Interviewer: This site on a bacterial PqqD family protein mixes exposed hydrophobic strands with acidic side chains. How does a binder cover the greasy surface without burying charges unpartnered?

The target sequence is MIHPFTFRVSVAPDVLFQVMGEEAVMLNLKTELYLGLDAMGTRMWLLLTESPSIQLAYDSLLEEYDVEPARLERELNEFIDKLLEQSLIELGPGELSTSGMPR

The starting minibinder, 94 residues long, is SLEERLRRLEEEVLRYIYEFWRRNGERKIFWMFRDDEEGRAWWVGDDGEYLVEEDLRASGASEEDVENAKRQAKIMKELVRQIKETREEIARLQ

Predicted structure:
């Protein structure tokens, strides 16, 4: 699925997460399923959950990795789909630009 | 304190998961472990498929692998139970 990149990613309730070096693990206490993340998956998770929007996470990943933009977009959407499927994240409207900007 | 106990339990379960995942790192799969009344353990593959003990053997797992998976399921289930109980207790005090 293609997600609106203006949306924000939040960690779902009852999810435990720990960085282990460059890798990470997380556990959904409700489903009792866990996920292990390699180095790139860990970066994708951190940027997604710490950024105000998916777009900003994508822009950071594109700068950090030597990858074609369309490929990164596809891989990021697939990652988000997996996280939603496992009830690890929630999507919501991202932060709005302030109306106080000139013009 | 209960918050300190919760942090220790959560750290322990995640460290345990990481050590297991790293040992089996060539497999990028989700694991769900259930110990039912029949003593069977369940695993979930990365495509969401449930695997029972019999399917694990059919896929080539040794009896040692099956016993290790059953032990992991029991340990995981107990840690998660304690985490849930501790979280509920903290919530009652708030």
């Amino acid at each position: 699925m293609i997600h609106p990149f203006t949306f924000r990613v939040s960690v779902a309730p009852d999810v435990l997460f720990q960085v282990m070096g460059e890798e990470a693990v997380m556990l959904n206490l409700k489903t009792e399923l866990y996920l292990g993340l390699d180095a790139m998956g860990t970066r994708m998770w951190l940027l997604l959950t710490e950024s105000p929007s998916i777009q900003l996470a994508y822009d950071s990943l594109l700068e950090e990795y030597d990858v074609e933009p369309a490929r990164l977009e596809r891989e990021l959407n697939e990652f988000i789909d997996k996280l939603l499927e496992q009830s690890l994240i929630e999507l919501g409207p991202g932060e709005l630009s302030t109306s106080g900007m000139p013009r | 304190s209960l918050e300190e106990r919760l942090r220790r339990l959560e750290e322990e379960v995640l460290r345990y998961i990481y050590e297991f995942w790293r040992r089996n790192g060539e497999r990028k799969i989700f694991w769900m472990f259930r110990d039912d009344e029949e003593g069977r353990a369940w695993w979930v593959g990365d495509d969401g498929e449930y695997l029972v003990e019999e399917d694990l053997r059919a896929s080539g797992a040794s009896e040692e692998d099956v016993e290790n998976a059953k032990r992991q399921a029991k340990i995981m289930k107990e840690l998660v139970r304690q985490i849930k109980e501790t979280r509920e207790e903290i919530a009652r005090l708030q």

Designer: Its first helix lies across target L16, M20, V25 and L27, its first strand meets target L33 to L35, and its third helix reaches target D14, L29 and E32. All structures and binding changes here are computational predictions, not experimental observations. Each trial mutates the current lead, the best binder so far.

Interviewer: What do K28Y in a loop, F33I in the first strand and V80Y in the third helix do?

Designer: Predicted affinity decreases sharply. Binder position 28 stays free and I33 rests against target Y34, but Y80 loses valine's contact with target L29, whose backbone also loses a hydrogen bond from binder K84. Tyrosine may fit poorly there, though its effect isn't isolated.

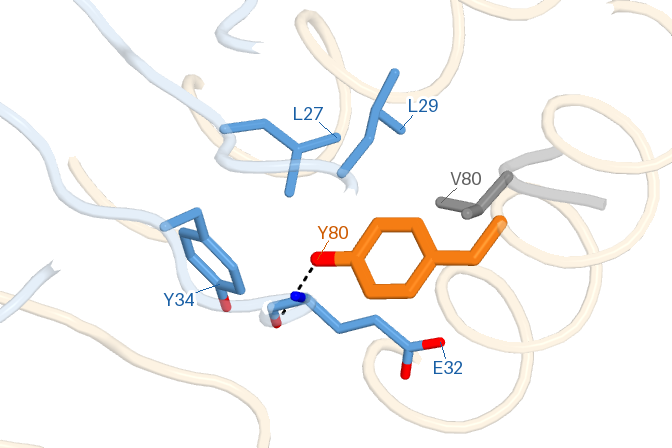
V80Y with target L27, L29, E32 and Y34; close-ups show old side chains gray, new ones orange and target residues blue. The close-ups each come from a single predicted structure, whose polar contacts are dashed; only those that persist from model to model count as bonds in the text.

Interviewer: And F20W in the first helix, with D46N in a loop?

Designer: The pair is predicted to be neutral. The larger ring settles against target Y34, which phenylalanine only grazes, while binder position 46 has no lasting contact either way. The extra packing brings no evident gain, so neither is kept.

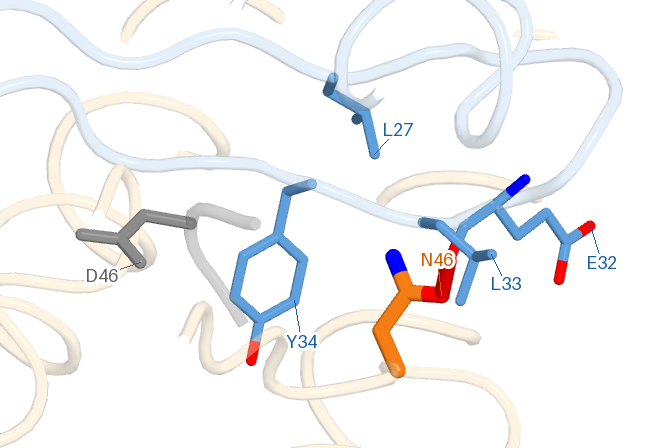
D46N, with the old binder superimposed on the new pose, and target L27, E32, L33 and Y34.

Interviewer: How about Y18K and W21I in the first helix, plus M32L in the first strand?

Designer: They are predicted to be very damaging. Binder K18 keeps target M20 but loses V25 and the hydrogen bond to E23. Binder I21 reaches target V25, whereas tryptophan spans E23, G36 and L37. The pose shifts, but binder L32 still meets target L33, so the lost aromatics seem the likelier cause.

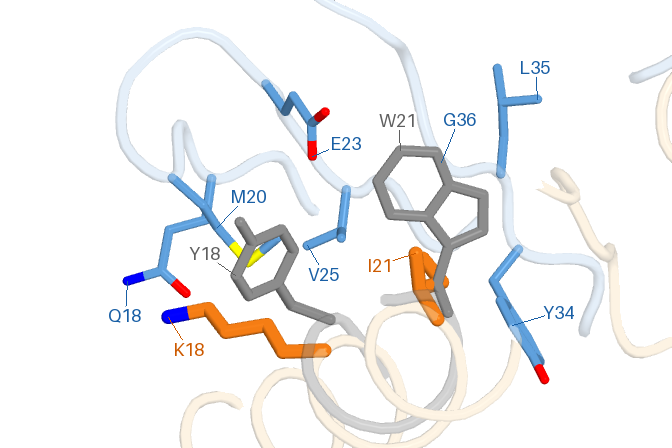
W21I and Y18K with target M20, E23, V25 and G36.

Interviewer: What if Y18M comes with nearby R15Y and with M32H?

Designer: That is predicted to be tolerated, leaving the current lead in place. Binder M18 loses the bond to target E23 but retains M20 and V25, suggesting that hydrophobic coverage can suffice. Binder Y15 and H32 hardly engage. In the shifted pose, binder W31 gains a backbone hydrogen bond with target Y34, which may compensate.

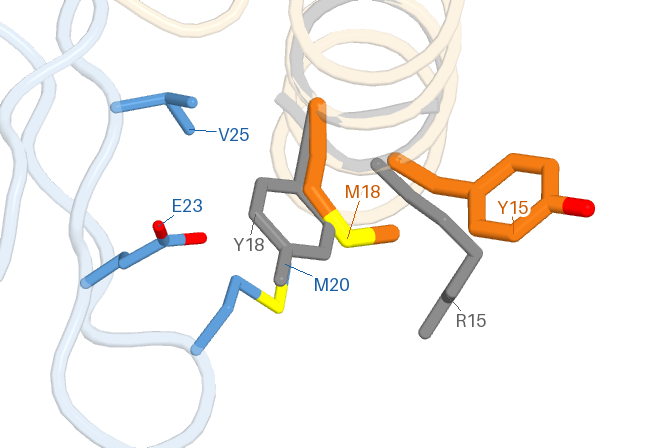
Y18M and R15Y with target M20, E23 and V25.

Interviewer: What about F30M and W31V in the first strand?

Designer: Predicted affinity is about unchanged. Binder position 30 trades target L35 and Q86 for Y34, while V31 gives up tryptophan's hydrogen bond and packing with that tyrosine. Neither ring seems essential in this pose, and neither mutation is carried forward.

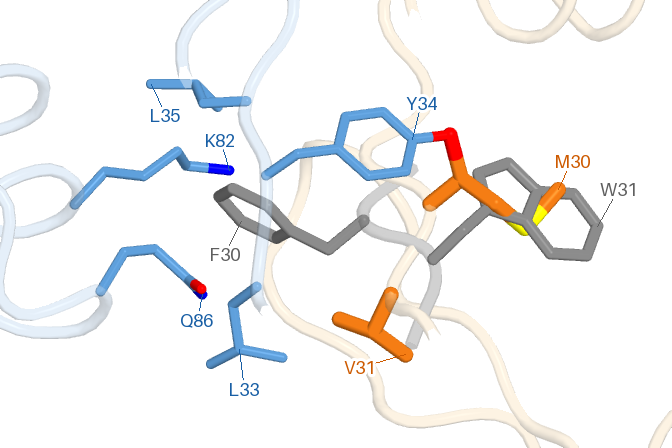
F30M and W31V with target Y34, L35 and Q86.

Interviewer: How do W21S, K28R and W31Y fare?

Designer: Together they are predicted to be highly deleterious. Serine loses the tryptophan's grip on target E23, G36 and L37, and binder Y18 loses its hydrogen bond to target E23. Binder R28 reaches target D38 and binder Y31 stays on target Y34, apparently too little to replace that broad ring.

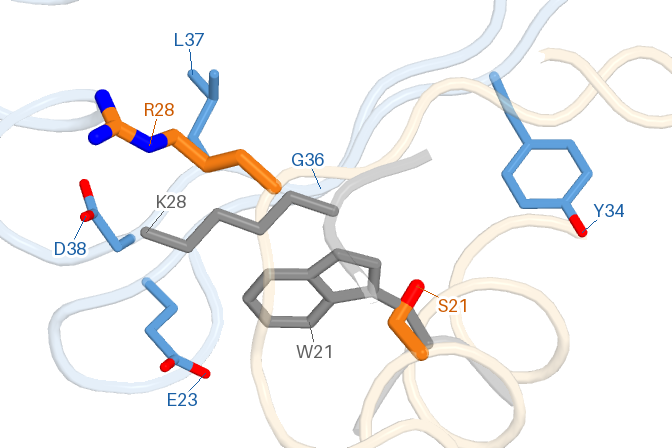
W21S and K28R with target E23, G36, L37 and D38.

Interviewer: And I17S with W21H, both in the first helix?

Designer: Predicted affinity decreases greatly. Binder I17 covers target V25, L27 and Y34, but serine keeps only the tyrosine. Histidine merely brushes target E23 and G36, and the pose moves. Smaller, more polar side chains probably leave this surface poorly covered.

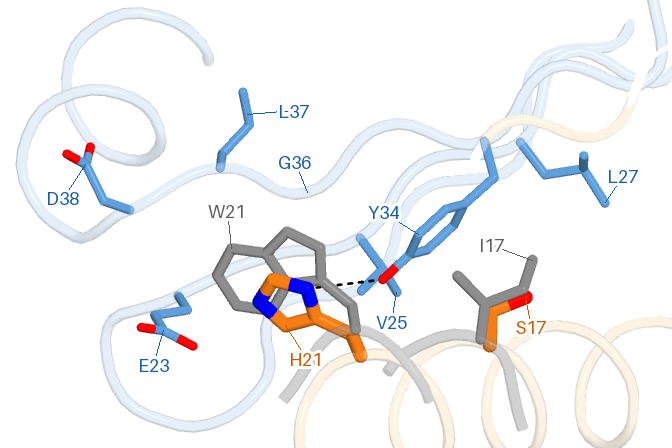
W21H and I17S with target E23, V25, L27, Y34 and G36.

Interviewer: What follows from F20N with I83L in the third helix?

Designer: This trial is predicted to be harmful. Binder position 20 still skims target Y34, and binder position 83 still meets target L29. Binder V13 loses target L27, but contacts at the mutated positions don't explain the decline.

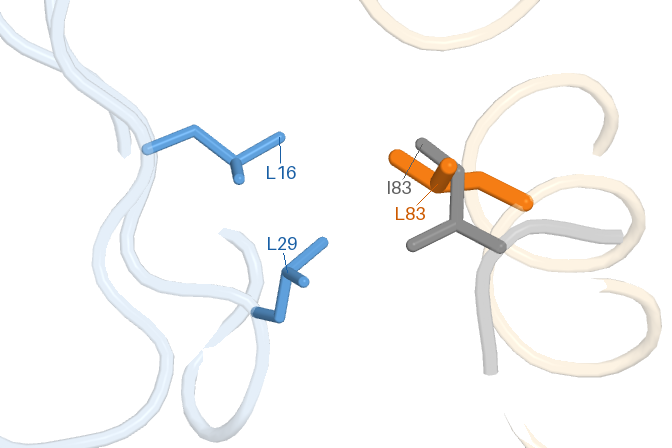
I83L with target L16 and L29.

Interviewer: Take L14M in the first helix, with W21N and F30L.

Designer: A large decrease in affinity is predicted. Methionine adds target F17 and Q18 to leucine's L16, V25 and M26. However, binder N21 loses the tryptophan's contacts, Y18 loses its hydrogen bond, and L30 leaves target L35 and Q86 for Y34. Replacing binder W21 again accompanies a steep fall, though never as a lone mutation.

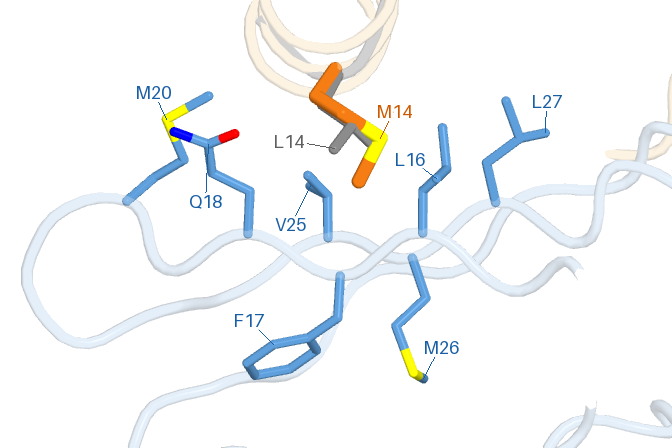
L14M with target L16, F17, Q18, V25 and M26.

Interviewer: What of L14F, I17Y and V80I?

Designer: They are predicted to be severely damaging. Binder F14 spreads onto target F17, Q18 and L27, binder Y17 loses target L27, and binder I80 swaps target L29 for L27. The pose shifts and binder W21 loses target L37. The bulkier rings may displace the helix, so wider contact need not mean better fit.

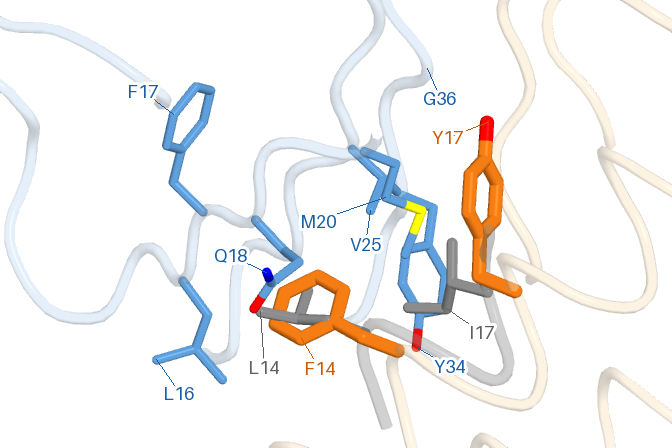
L14F and I17Y with target L16, F17, Q18, V25 and Y34.

Interviewer: And V13E, L14M and F20V, all in the first helix?

Designer: Predicted affinity decreases. Binder E13 keeps target L27 and hydrogen-bonds to Y34, while binder M14 again reaches further and V20 makes no stable contact. Stripping water from a carboxylate beside a leucine may cost more than the new bond repays.

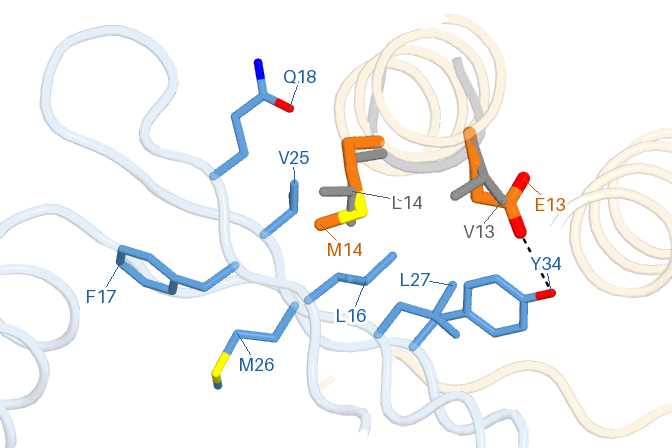
L14M and V13E with target L16, Q18, V25, L27 and Y34.

Interviewer: How about V44I in the second strand and M76H in the third helix?

Designer: The combination is predicted to be deleterious. Both positions go from marginal contact to leaning on target Y34. Binder I17 loses target L27, although binder W21 and K84 gain packing. These mixed changes offer no clear explanation, and the starting design remains the current lead.

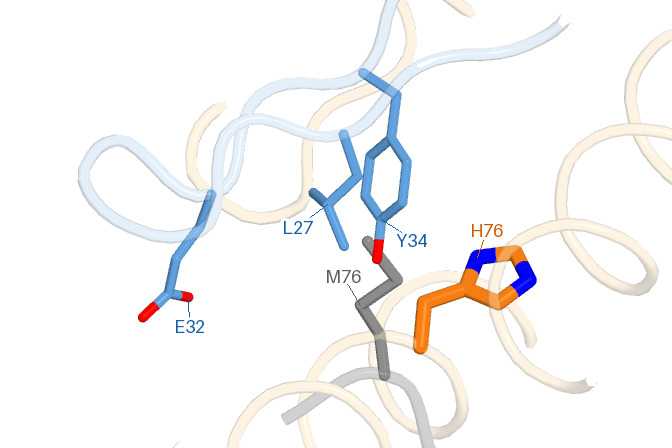
M76H with target L27, E32 and Y34.

Interviewer: What happens with V13L, V80L and the loop mutation I29V?

Designer: Predicted affinity increases, making this the current lead. Binder L13 spans target L27 and Y34, while binder L80 trades target L29 for L27. In the shifted pose, binder V29 lies against target D38 with a hydrogen bond between their backbones, and binder F30 gains target L37, L83 and L88. Binder I17 and I83 lose some packing, but a better seated loop and strand plausibly outweigh that. No single mutation can take the credit.

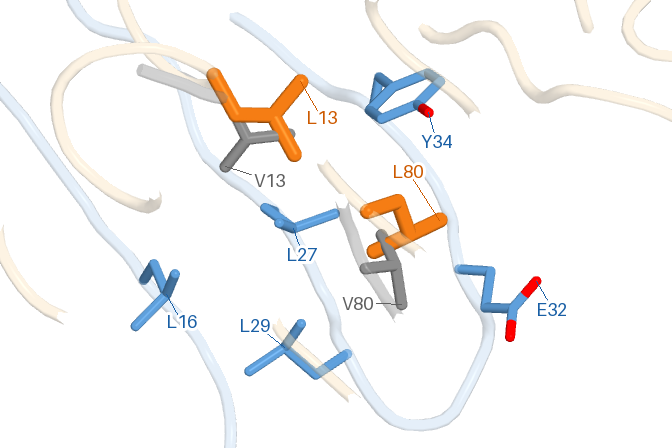
V80L and V13L with target L16, L27, L29, E32 and Y34.

Interviewer: From there, what do V29L, W31Y and the second helix's R57A do?

Designer: They are predicted to be harmful. Binder positions 29 and 31 lose their backbone bonds to target D38 and G36, both landing on target L33, and binder F30 loses target L35 and L37. Binder position 57 stays out of contact. The strand appears to slip out of alignment.

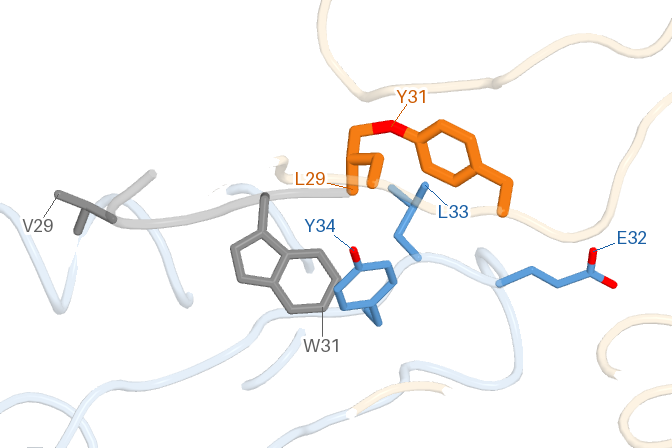
V29L and W31Y, with the old binder superimposed on the new pose, and target E32, L33 and Y34.

Interviewer: And K28G, with R34P in the first strand?

Designer: Predicted affinity decreases steeply. Both original residues have only glancing contacts, yet binder V29 comes away from target D38 and binder F30 from target L37. Proline lacks an amide hydrogen and suits strands poorly, while glycine loosens loops, so either could disturb the backbone pairing.

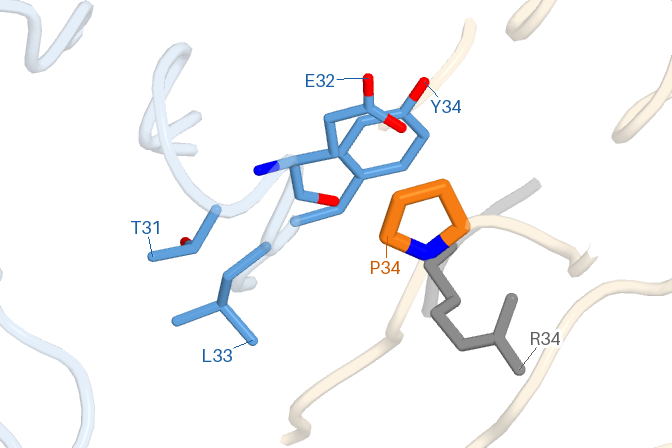
R34P with target T31, E32, L33 and Y34.

Interviewer: What about F33L, with R87G in the third helix?

Designer: That pair is predicted to be very harmful. Binder L33 loses phenylalanine's packing and backbone bond with target Y34. Glycine removes the salt bridge to target D14 and the contact with L29. Backbone bonds to target G36 and D38 also vanish, suggesting that both strand and helix lose their hold.

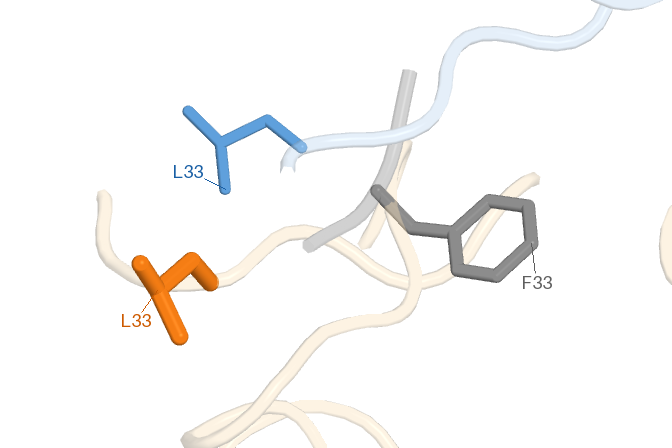
F33L, with the old binder superimposed on the new pose, and target L33.

Interviewer: How do V29I and F30M fare?

Designer: They are predicted to be beneficial, and both enter the current lead. The restored isoleucine keeps the backbone pairing with target D38, adds a hydrogen bond to it, and nestles against target M40, G41 and F79. Binder M30 gives up target Q86 and L88 but gains F79, retaining L35, L37, K82 and L83. F30M also appears in an earlier neutral pair, so its value may depend on pose and neighbours.

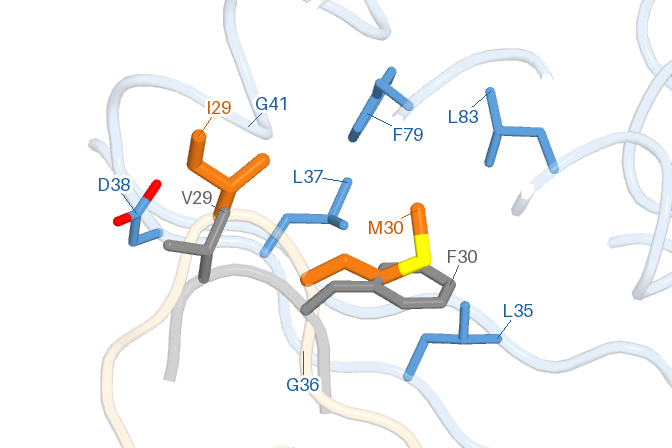
F30M and V29I with target L35, L37, D38, G41, F79 and L83.

Interviewer: What is the result of W21Y, M30A and L80V?

Designer: Predicted affinity decreases substantially. Binder Y21 holds target G36 and L37 but loses E23 and D38. Alanine seems too short to fill the hydrophobic patch that methionine occupies, and binder I29 loses target M40. Binder V80 adds target Y34, but the gains around the third helix apparently cannot compensate.

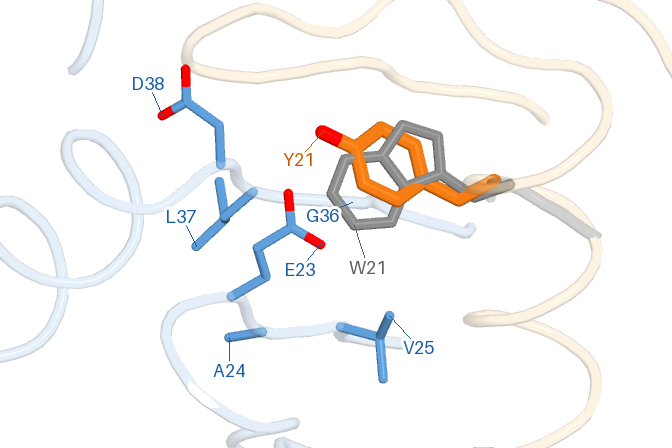
W21Y with target E23, G36, L37 and D38.

Interviewer: And M32T, F33Y and R34I along the first strand?

Designer: They are predicted to be strongly deleterious. None of the new residues stays in contact, so packing against target L33, L35 and Q86 disappears, along with the backbone bond to Y34. Binder R27 loses its salt bridge to target E23, and binder K28 its backbone bond to target D38. The segment seems to peel away, even though these residues generally suit strands.

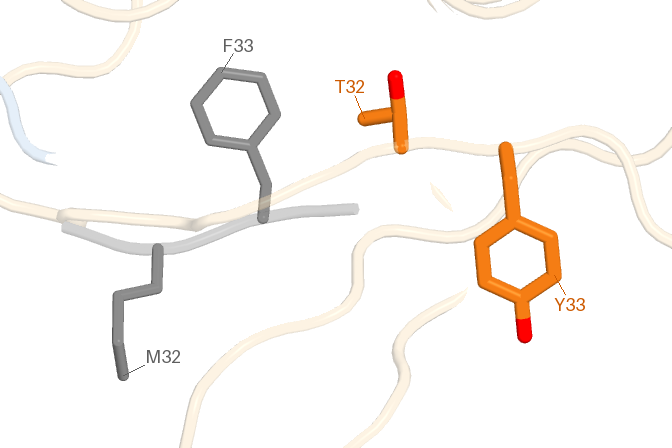
M32T and F33Y, with the old binder superimposed on the new pose and no target residue near enough to draw.

Interviewer: Which design ranks highest overall?

Designer: The one carrying V13L, F30M and V80L, with predicted affinity far above the start. Its sequence is SLEERLRRLEEELLRYIYEFWRRNGERKIMWMFRDDEEGRAWWVGDDGEYLVEEDLRASGASEEDVENAKRQAKIMKELLRQIKETREEIARLQ

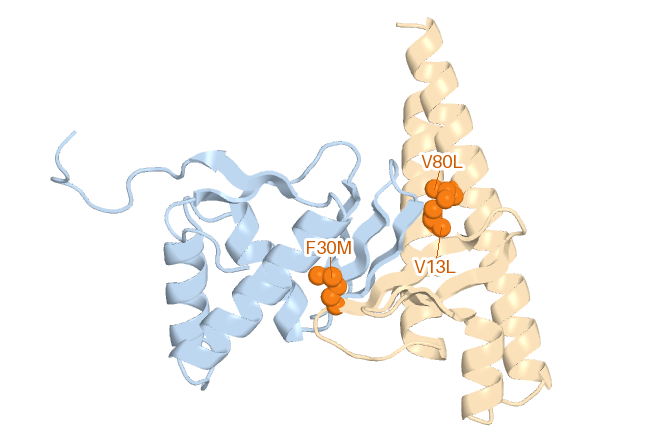
The final complex, with the target pale blue, the binder pale orange and side chains that differ from the start as orange spheres.

Interviewer: So what does this target want from a binder?

Designer: The predictions favor a hydrophobic helix face, with binder L13, L14 and I17 over target L16, V25, L27 and Y34, and binder W21 across target E23, G36 and L37. Binder position 18 suits tyrosine and, in one combination, methionine.

They also favor a loop and strand whose backbone pairs with target Y34, G36 and D38. Binder I29 and M30 supply nonpolar bulk near target F79, while binder M32 and F33 cover target L33 to L35. Basic residues answer the acids: binder R22 and R27 at target E23, binder K77 and K84 at target E32, and binder R87 at target D14.

Because the mutations come in groups, individual preferences remain inferences. Still, the predictions argue against shrinking binder W21 or M30, crowding positions 14 and 17 with rings, placing a charge at 13, or disturbing the strand's backbone pairing.